# A nanobody against an HTH marR-type domain-containing protein

The target is a bacterial HTH marR-type domain-containing protein.

Target sequence: MSEIDAHGRNGDRRDTGENAGQNAGTADDLLLSSQICFAVYSAAHAFNRIYKPLLDRIGLTYPQYLVLLLLWEQDGQTMKTLGQRLYLDSGTLTPLLKRLEAAGLVSRARDAQDERLMRISLTEAGASLREKATPFPHEIVCAAGRPAERLVALRDEILALRDSLHAAAAPDRGAA

Starting nanobody, numbered sequentially along its chain: EVQLVESGGGLVQAGGSLRLSCVASGIDISDDYLAWYRQPPGNERDWVATIGLGQIDYADSVKGRFTVSRDNAKNTLYLQMNSLEPEDTATYYCWDEDNLIWGQGTLVTVSS

Here is the predicted structure of the unmutated complex.
Amino acid sequence: MSEIDAHGRNGDRRDTGENAGQNAGTADDLLLSSQICFAVYSAAHAFNRIYKPLLDRIGLTYPQYLVLLLLWEQDGQTMKTLGQRLYLDSGTLTPLLKRLEAAGLVSRARDAQDERLMRISLTEAGASLREKATPFPHEIVCAAGRPAERLVALRDEILALRDSLHAAAAPDRGAA
Amino acid sequence: EVQLVESGGGLVQAGGSLRLSCVASGIDISDDYLAWYRQPPGNERDWVATIGLGQIDYADSVKGRFTVSRDNAKNTLYLQMNSLEPEDTATYYCWDEDNLIWGQGTLVTVSS
Repeated sequence: MSEIDAHGRNGDRRDTGENAGQNAGTADDLLLSSQICFAVYSAAHAFNRIYKPLLDRIGLTYPQYLVLLLLWEQDGQTMKTLGQRLYLDSGTLTPLLKRLEAAGLVSRARDAQDERLMRISLTEAGASLREKATPFPHEIVCAAGRPAERLVALRDEILALRDSLHAAAAPDRGAA
Repeated sequence: EVQLVESGGGLVQAGGSLRLSCVASGIDISDDYLAWYRQPPGNERDWVATIGLGQIDYADSVKGRFTVSRDNAKNTLYLQMNSLEPEDTATYYCWDEDNLIWGQGTLVTVSS
């Protein structure tokens, strides 16, 4: 878990009660949370193990592949839009895009309508790379060993969980 | 628990050298695309060097002065920094790009 500073902290939360021959009630919530966190963590590891050899064959890292997936869908997106869609901050995204540009796969240019925005476009080489990635989604489904419908349902549940956690961390929930 | 922990930072005079280490635990970083980044005080994070399957690349500002390497048996990434300049002052972070994991950083201060 990377974001302990999201103030899950409740330092004013005192350790009260306790010691009296403990019933399992409240401990179950803490144990369940750890198990869910571990399950998500270990599954992400397993995906990385499957993706790594595929991406090595075409010279990409995982986040570079995600950027290209978005550009193959719709070219010429701004860096702001890419960051929002990929949940990557500018500290991570800017150097990654510079390396893609140095590799000749994308180009970066100021947006014609708003020079504060950086537009990212595929080069011919970047566009052509799509054909080498075409088998990858099928390879992932095969490695997962589950029907595609079940994988879609799992993805949707994981995304819903993520969205709920993001909403819970928001500074204003409109309690007024 | 998966984490990357940098060490080896400190205060050094211009022209000096430092070797940074980044030790991974909870994950095997052999064959991963690994990188060093640095964040100068009050500035954005800048890429320094990348090492991955048969490829090593450096930012122009550090070419010839910095050397990245890895020791897979120790699950460790290194950055040898020579001929340090005050402009190299920054917090240095290691990055596992395949797993999207950052280290906590180690501060390097180069005094003139």

Every structure and outcome described here is a prediction, and none rests on a binding measurement.

## Around target T61 and P63

The first design combines L53R in CDR2 with E97Q in CDR3, and the calculation disfavors it relative to the starting nanobody. Originally, binder L53 lies against target D56, while binder E97 hydrogen-bonds to T61, rests on T61 and P63, and forms a salt bridge with R99. The variant cannot be placed reliably on the target. Glutamine lacks the charge needed for that salt bridge, a plausible cause, although the arginine could also be responsible. The starting nanobody remains the working design.

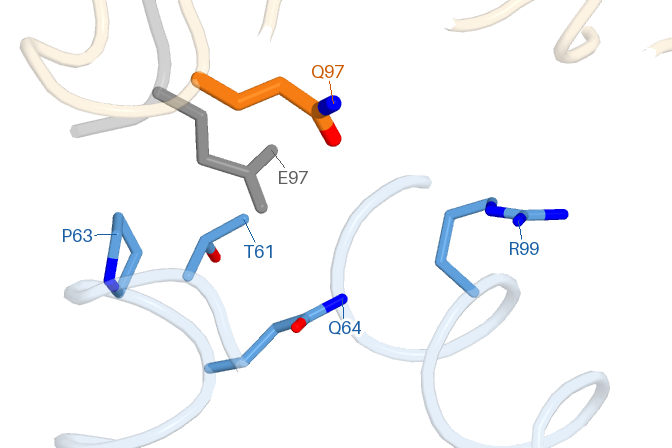
E97Q near target T61, P63, Q64 and R99, with the old side chain in gray, the new one in orange and target residues in blue. In every panel, a dashed line is a polar contact in that particular model; the description keeps to bonds found in a majority of the models.

L100M, in CDR3, is favored by the calculation and enters the working design. Leucine sits against target Y62 and P63; methionine keeps both and also reaches L88. Its longer, unbranched side chain probably fits this hydrophobic patch more fully. Elsewhere, binder Y37 meets target T92 and binder N99 gains a backbone hydrogen bond with target N48, while binder I27 loses touch with target H45.

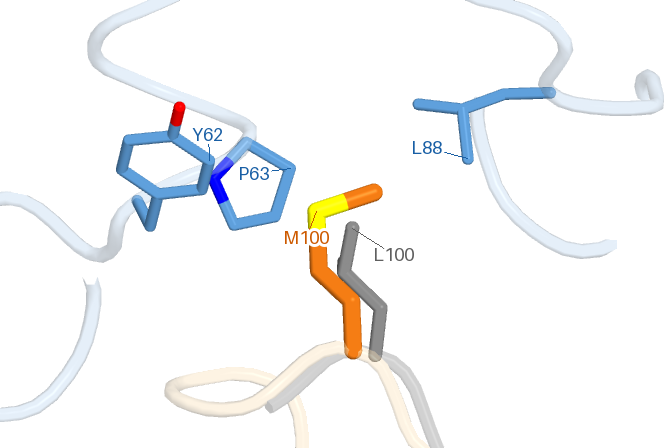
L100M with target Y62, P63 and L88.

Pairing Y33D in CDR1 with E97D gives a disfavored design, which is set aside. Binder Y33 lies on target T61 and R99 and hydrogen-bonds to the arginine. Aspartate there keeps T61 and pairs with K52, but gives up R99 and sits near the like charge of D56. At binder position 97, the shorter acid retains T61 and P63 but no longer reaches target L96 or R99. The nanobody shifts, and its framework residues E44 and D46 form salt bridges with target K98. These new ion pairs apparently do not make up for what is lost.

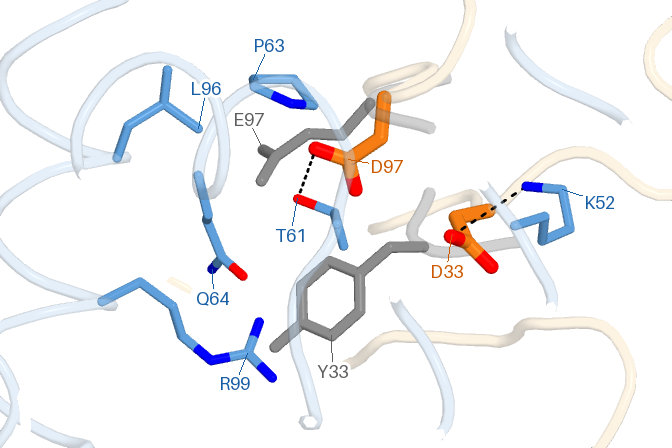
Y33D and E97D among target K52, T61, P63, Q64, L96 and R99.

## CDR3 beside target K52 and H45

The calculation strongly disfavors D98V. In the working design, binder D98 lies against target K52 and forms a salt bridge with it; with valine, no dependable pose emerges. A branched hydrocarbon offers the lysine no countercharge and may also fit the loop poorly.

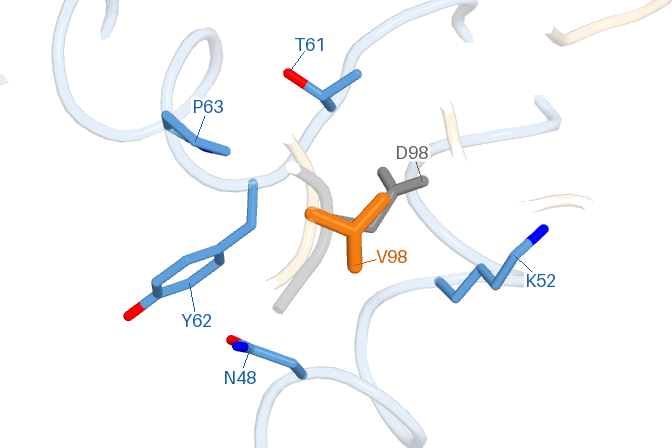
D98V near target N48, K52, T61, Y62 and P63.

D98E is disfavored as well, though less severely. Glutamate preserves the salt bridge to target K52 and touches T61, but the backbone hydrogen bond between binder N99 and target N48 disappears. Charge alone therefore seems insufficient: the extra methylene may nudge the neighboring backbone out of position. D98 stays.

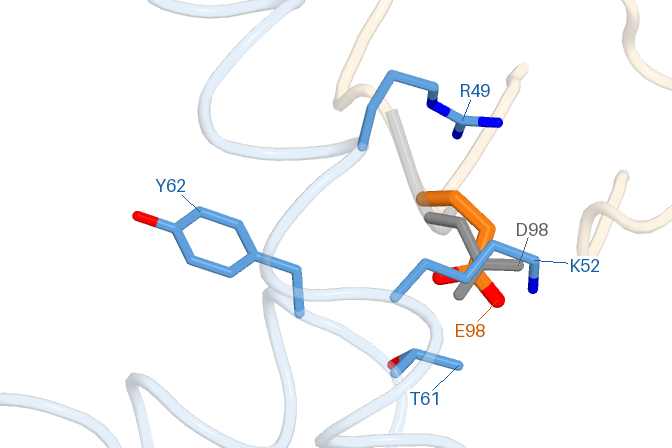
D98E with target R49, K52, T61 and Y62.

Farther along CDR3, I101K is strongly disfavored. Isoleucine rests on target H45, whereas lysine finds no lasting partner. Binder N99 and W102 gain hydrogen bonds to target H45 and T92, respectively, but N99 loses its bond to N48, and binder Y37 and W47 lose contact with target T92 and P95. A flexible, charged side chain in place of a compact hydrophobic one appears to disturb the fit well beyond its own position.

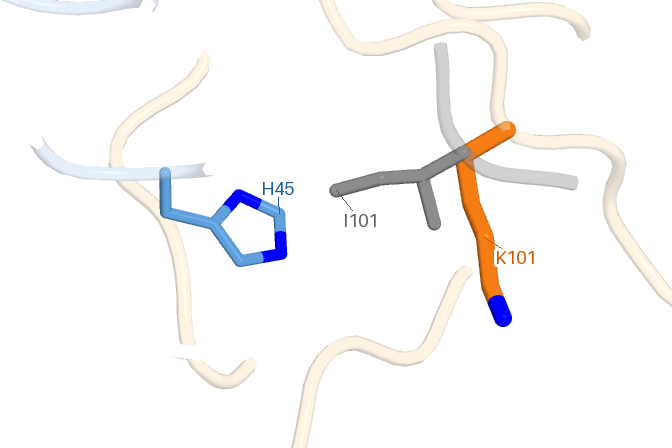
I101K beside target H45.

A design carrying I27N in CDR1 and I101P is also strongly disfavored by the calculation. Binder I27 has no persistent target contact to lose, while I101 has its contact with target H45. The variant yields no trustworthy complex. Proline restricts the backbone and removes an amide hydrogen, and asparagine could unsettle CDR1, so either might be the cause. Both isoleucines are retained.

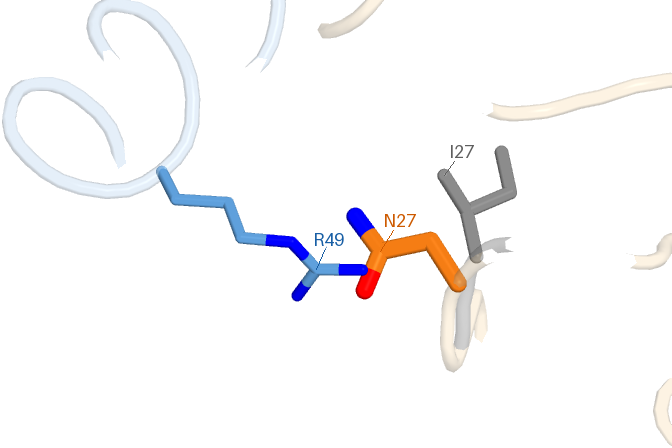
I27N near target R49, with the variant laid onto the earlier design's pose.

## CDR1 between target K52 and R99

On its own, Y33N is disfavored. Asparagine still touches target T61 but loses the tyrosine's packing and hydrogen bond with R99. The pose moves: binder W47 now meets target R99, while binder V2 leaves target Y41 and H45, and binder Y37 leaves T92. A small amide seems unable to span T61 and R99 as the ring does.

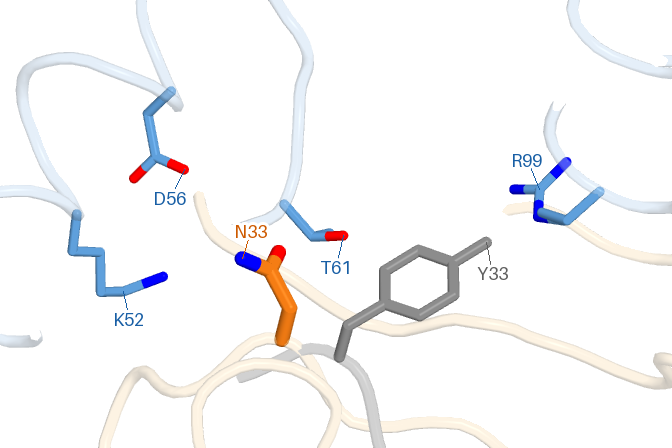
Y33N with target K52, D56, T61 and R99.

The calculation favors D31N together with Y33W, and this becomes the working design. Binder residue 31 makes a backbone hydrogen bond with target K52 both before and after. Tryptophan lies on target T61 and R99 as tyrosine does, without the hydrogen bond to the arginine. The contacts offer no clear reason for the gain, and this design alone cannot assign it to either substitution.

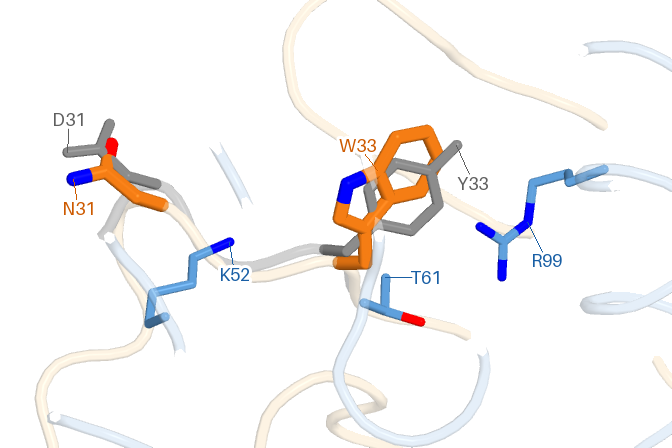
D31N and Y33W with target K52, T61 and R99.

W33D, made on this new background, is strongly disfavored. Aspartate keeps target T61 and forms a salt bridge with K52, but again abandons R99 and approaches the negative D56. The nanobody slides, breaking the contacts of its V2 with target Y41 and H45, while its D46 pairs with target K98. With position 97 untouched this time, aspartate at 33 is enough to impose a penalty, probably through lost ring surface and charge repulsion.

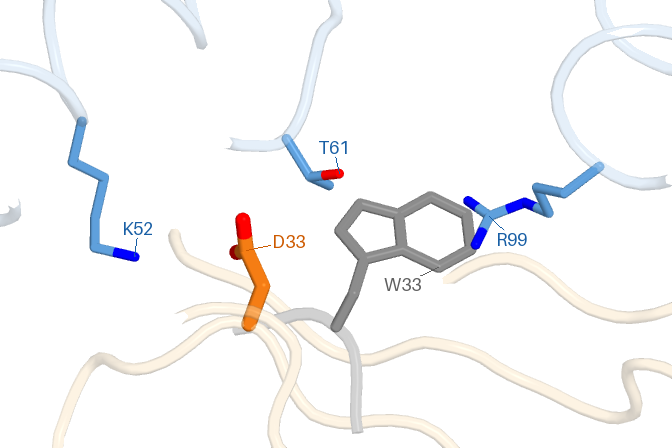
W33D near target K52, T61 and R99.

Combining W33I with E97V produces another strongly disfavored design. Binder residue 33 moves from target T61 and R99 to P95, L96 and R99. Valine at 97 touches target T92 and L96, losing the glutamate's hydrogen bond to T61, contact with P63 and salt bridge to R99. The nanobody adopts a different pose, whose hydrophobic contacts seem a poor replacement for the former arrangement. W33 and E97 stay.

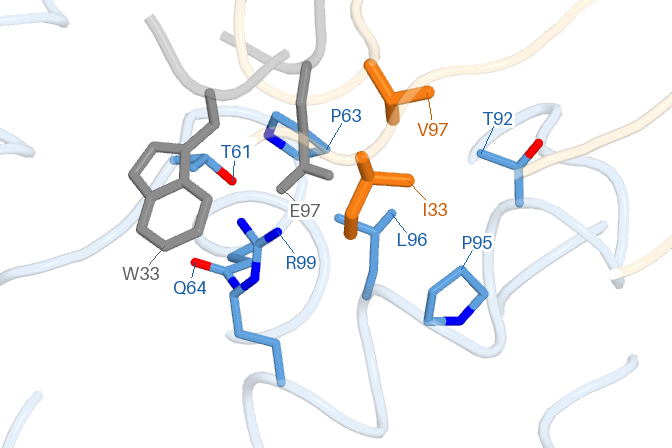
W33I and E97V among target T61, P63, Q64, T92, P95, L96 and R99.

The calculation is essentially indifferent to N31W, so the working design keeps asparagine. Either residue makes the same backbone hydrogen bond with target K52, and the large ring adds no contact. A position that engages the target through its main chain can often accept very different side chains.

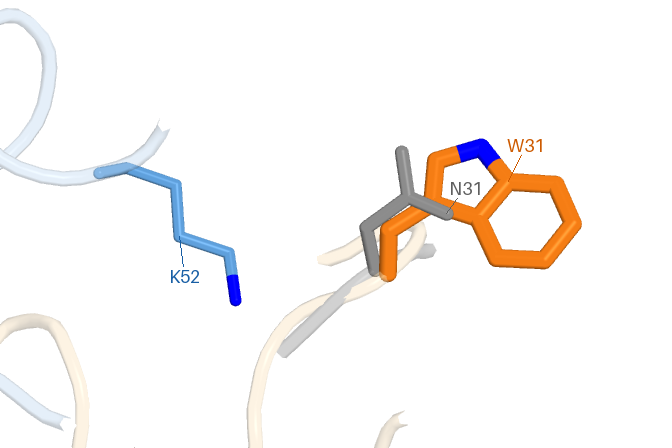
N31W beside target K52.

## Where CDR1 and CDR3 meet the target

N31V with D98G is disfavored and is not carried forward. Valine preserves the backbone hydrogen bond to target K52 and adds packing against it. Glycine, however, gives up the salt bridge to that lysine and only grazes target N48 and Y62. Binder Y37 gains a hydrogen bond to the backbone of target G91, while binder N99 loses its bond to N48. Given the earlier results at both positions, the missing aspartate is the likelier cause, though it is not isolated here.

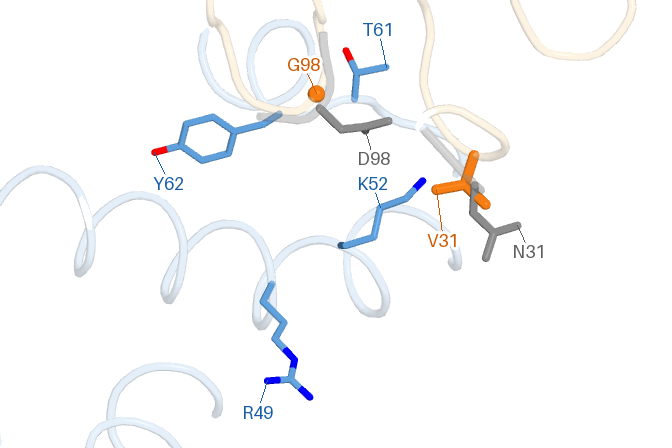
N31V and D98G with target R49, K52, T61 and Y62.

The single substitution E97T is strongly disfavored by the calculation. Glutamate links target T61, P63, L96 and R99, and with threonine the binding pose becomes uncertain. Threonine can form hydrogen bonds, but it is short and uncharged. Together with the designs containing glutamine, aspartate or valine here, this suggests that the site needs both reach and negative charge.

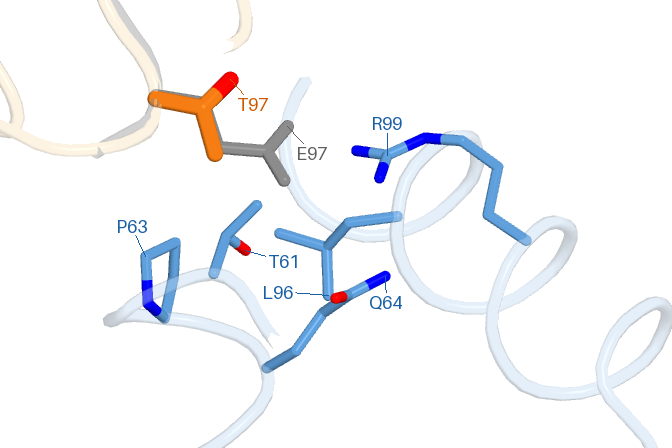
E97T near target T61, P63, Q64, L96 and R99, with the variant superposed on the earlier design's pose.

The reversion W33Y is neither favored nor disfavored, and W33 remains. Both rings lie against target T61 and R99, so either aromatic appears adequate. Because this design keeps N31, it also suggests that the earlier joint gain owes more to D31N than to tryptophan, although the contacts do not show why.

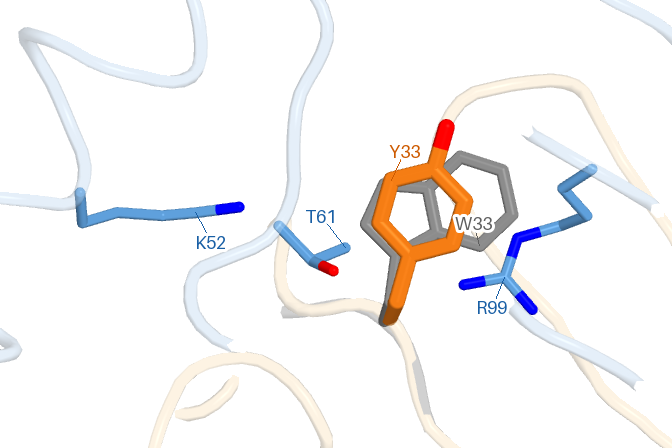
W33Y with target K52, T61 and R99.

## The helix bearing target H45 and K52

I27W is favored by the calculation and joins the working design. Isoleucine at this CDR1 position makes no consistent target contact, whereas tryptophan reaches target H45. The broad indole ring probably fills a gap beside the histidine, restoring a contact that position 27 makes in the starting nanobody.

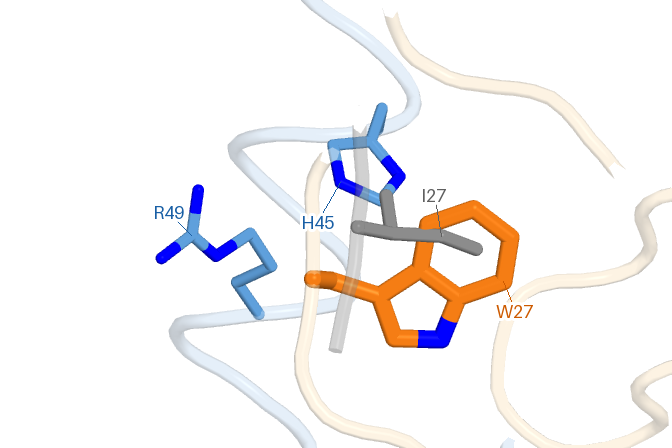
I27W near target H45 and R49.

The calculation disfavors D32R combined with I101V, leaving the working design unchanged. Binder D32 forms a salt bridge with target K52; arginine merely lies against the lysine, placing one positive side chain beside another. Isoleucine and valine at binder position 101 both just brush target H45. The charge reversal is the more natural explanation, but a contribution from valine cannot be excluded.

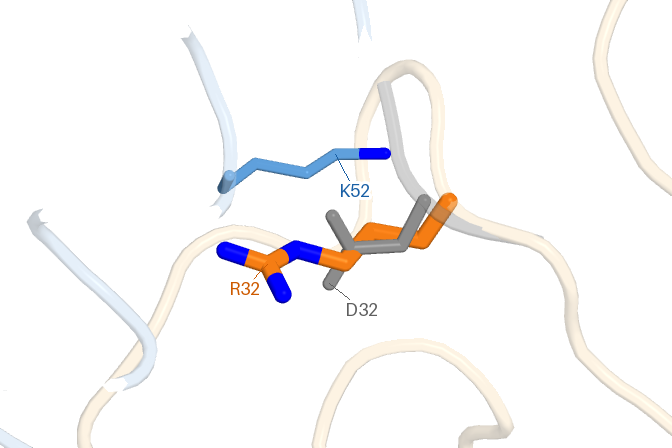
D32R beside target K52.

D98Q is disfavored and is not adopted. In the working design, aspartate touches target K52 and T61 and forms a salt bridge with the lysine, despite lying near the like-charged D56. Glutamine still rests on K52, and it contacts target Y62 and hydrogen-bonds to its backbone. That bond and relief from D56 seemingly fail to offset the loss of a short, well-placed acid.

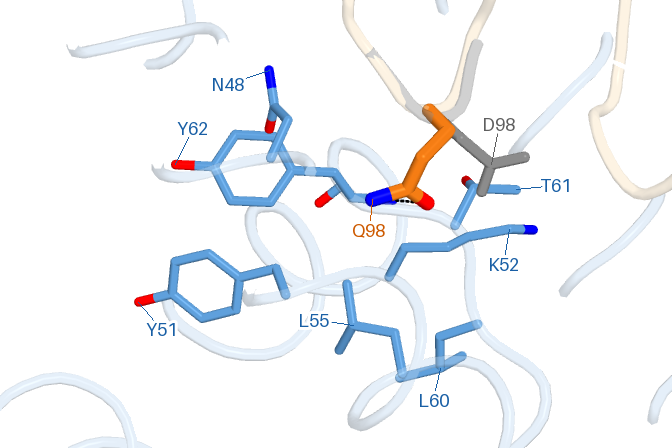
D98Q among target N48, Y51, K52, L55, L60, T61 and Y62.

## The interface as a whole

The best design carries I27W, D31N, Y33W and L100M. The calculation favors it strongly over the starting nanobody and models its interface with confidence.

Final sequence: EVQLVESGGGLVQAGGSLRLSCVASGWDISNDWLAWYRQPPGNERDWVATIGLGQIDYADSVKGRFTVSRDNAKNTLYLQMNSLEPEDTATYYCWDEDNMIWGQGTLVTVSS

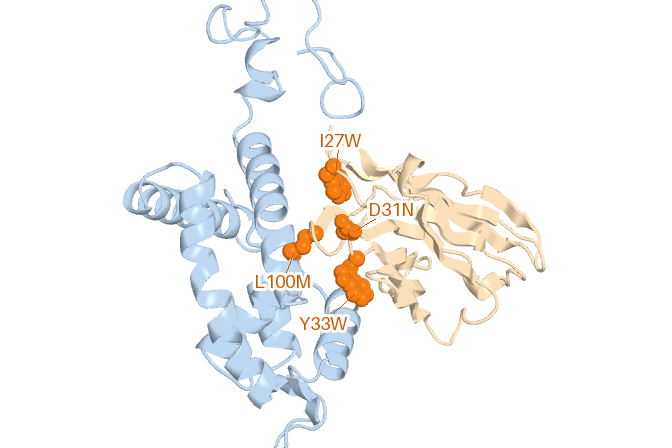
The final complex, with the target in pale blue, the binder in pale orange and side chains that differ from the start as orange spheres.

The predictions favor a binder that meets the target's positive charges with acids of suitable length: glutamate at position 97 for target R99 and T61, and aspartate at 98 for K52, probably assisted by aspartate at 32. Around these, they favor tyrosine or tryptophan at 33 across target T61 and R99, tryptophan at 27 against H45, and methionine at 100 against Y62, P63 and L88. Position 31 acts through its backbone and accepts asparagine or tryptophan. In the modelled complex, binder V2 holds target Y41 and H45, binder N99 bonds to N48, binder W47 meets P95, and binder Y37, W95 and W102 gather around T92.

The predictions argue against shortening or neutralizing binder E97, replacing D98 even with glutamate, placing a small polar residue at 33, or exchanging I101 for lysine. A positive charge facing target K52 also looks unpromising. Even new salt bridges bring no predicted benefit in the designs where the nanobody shifts away from these contacts.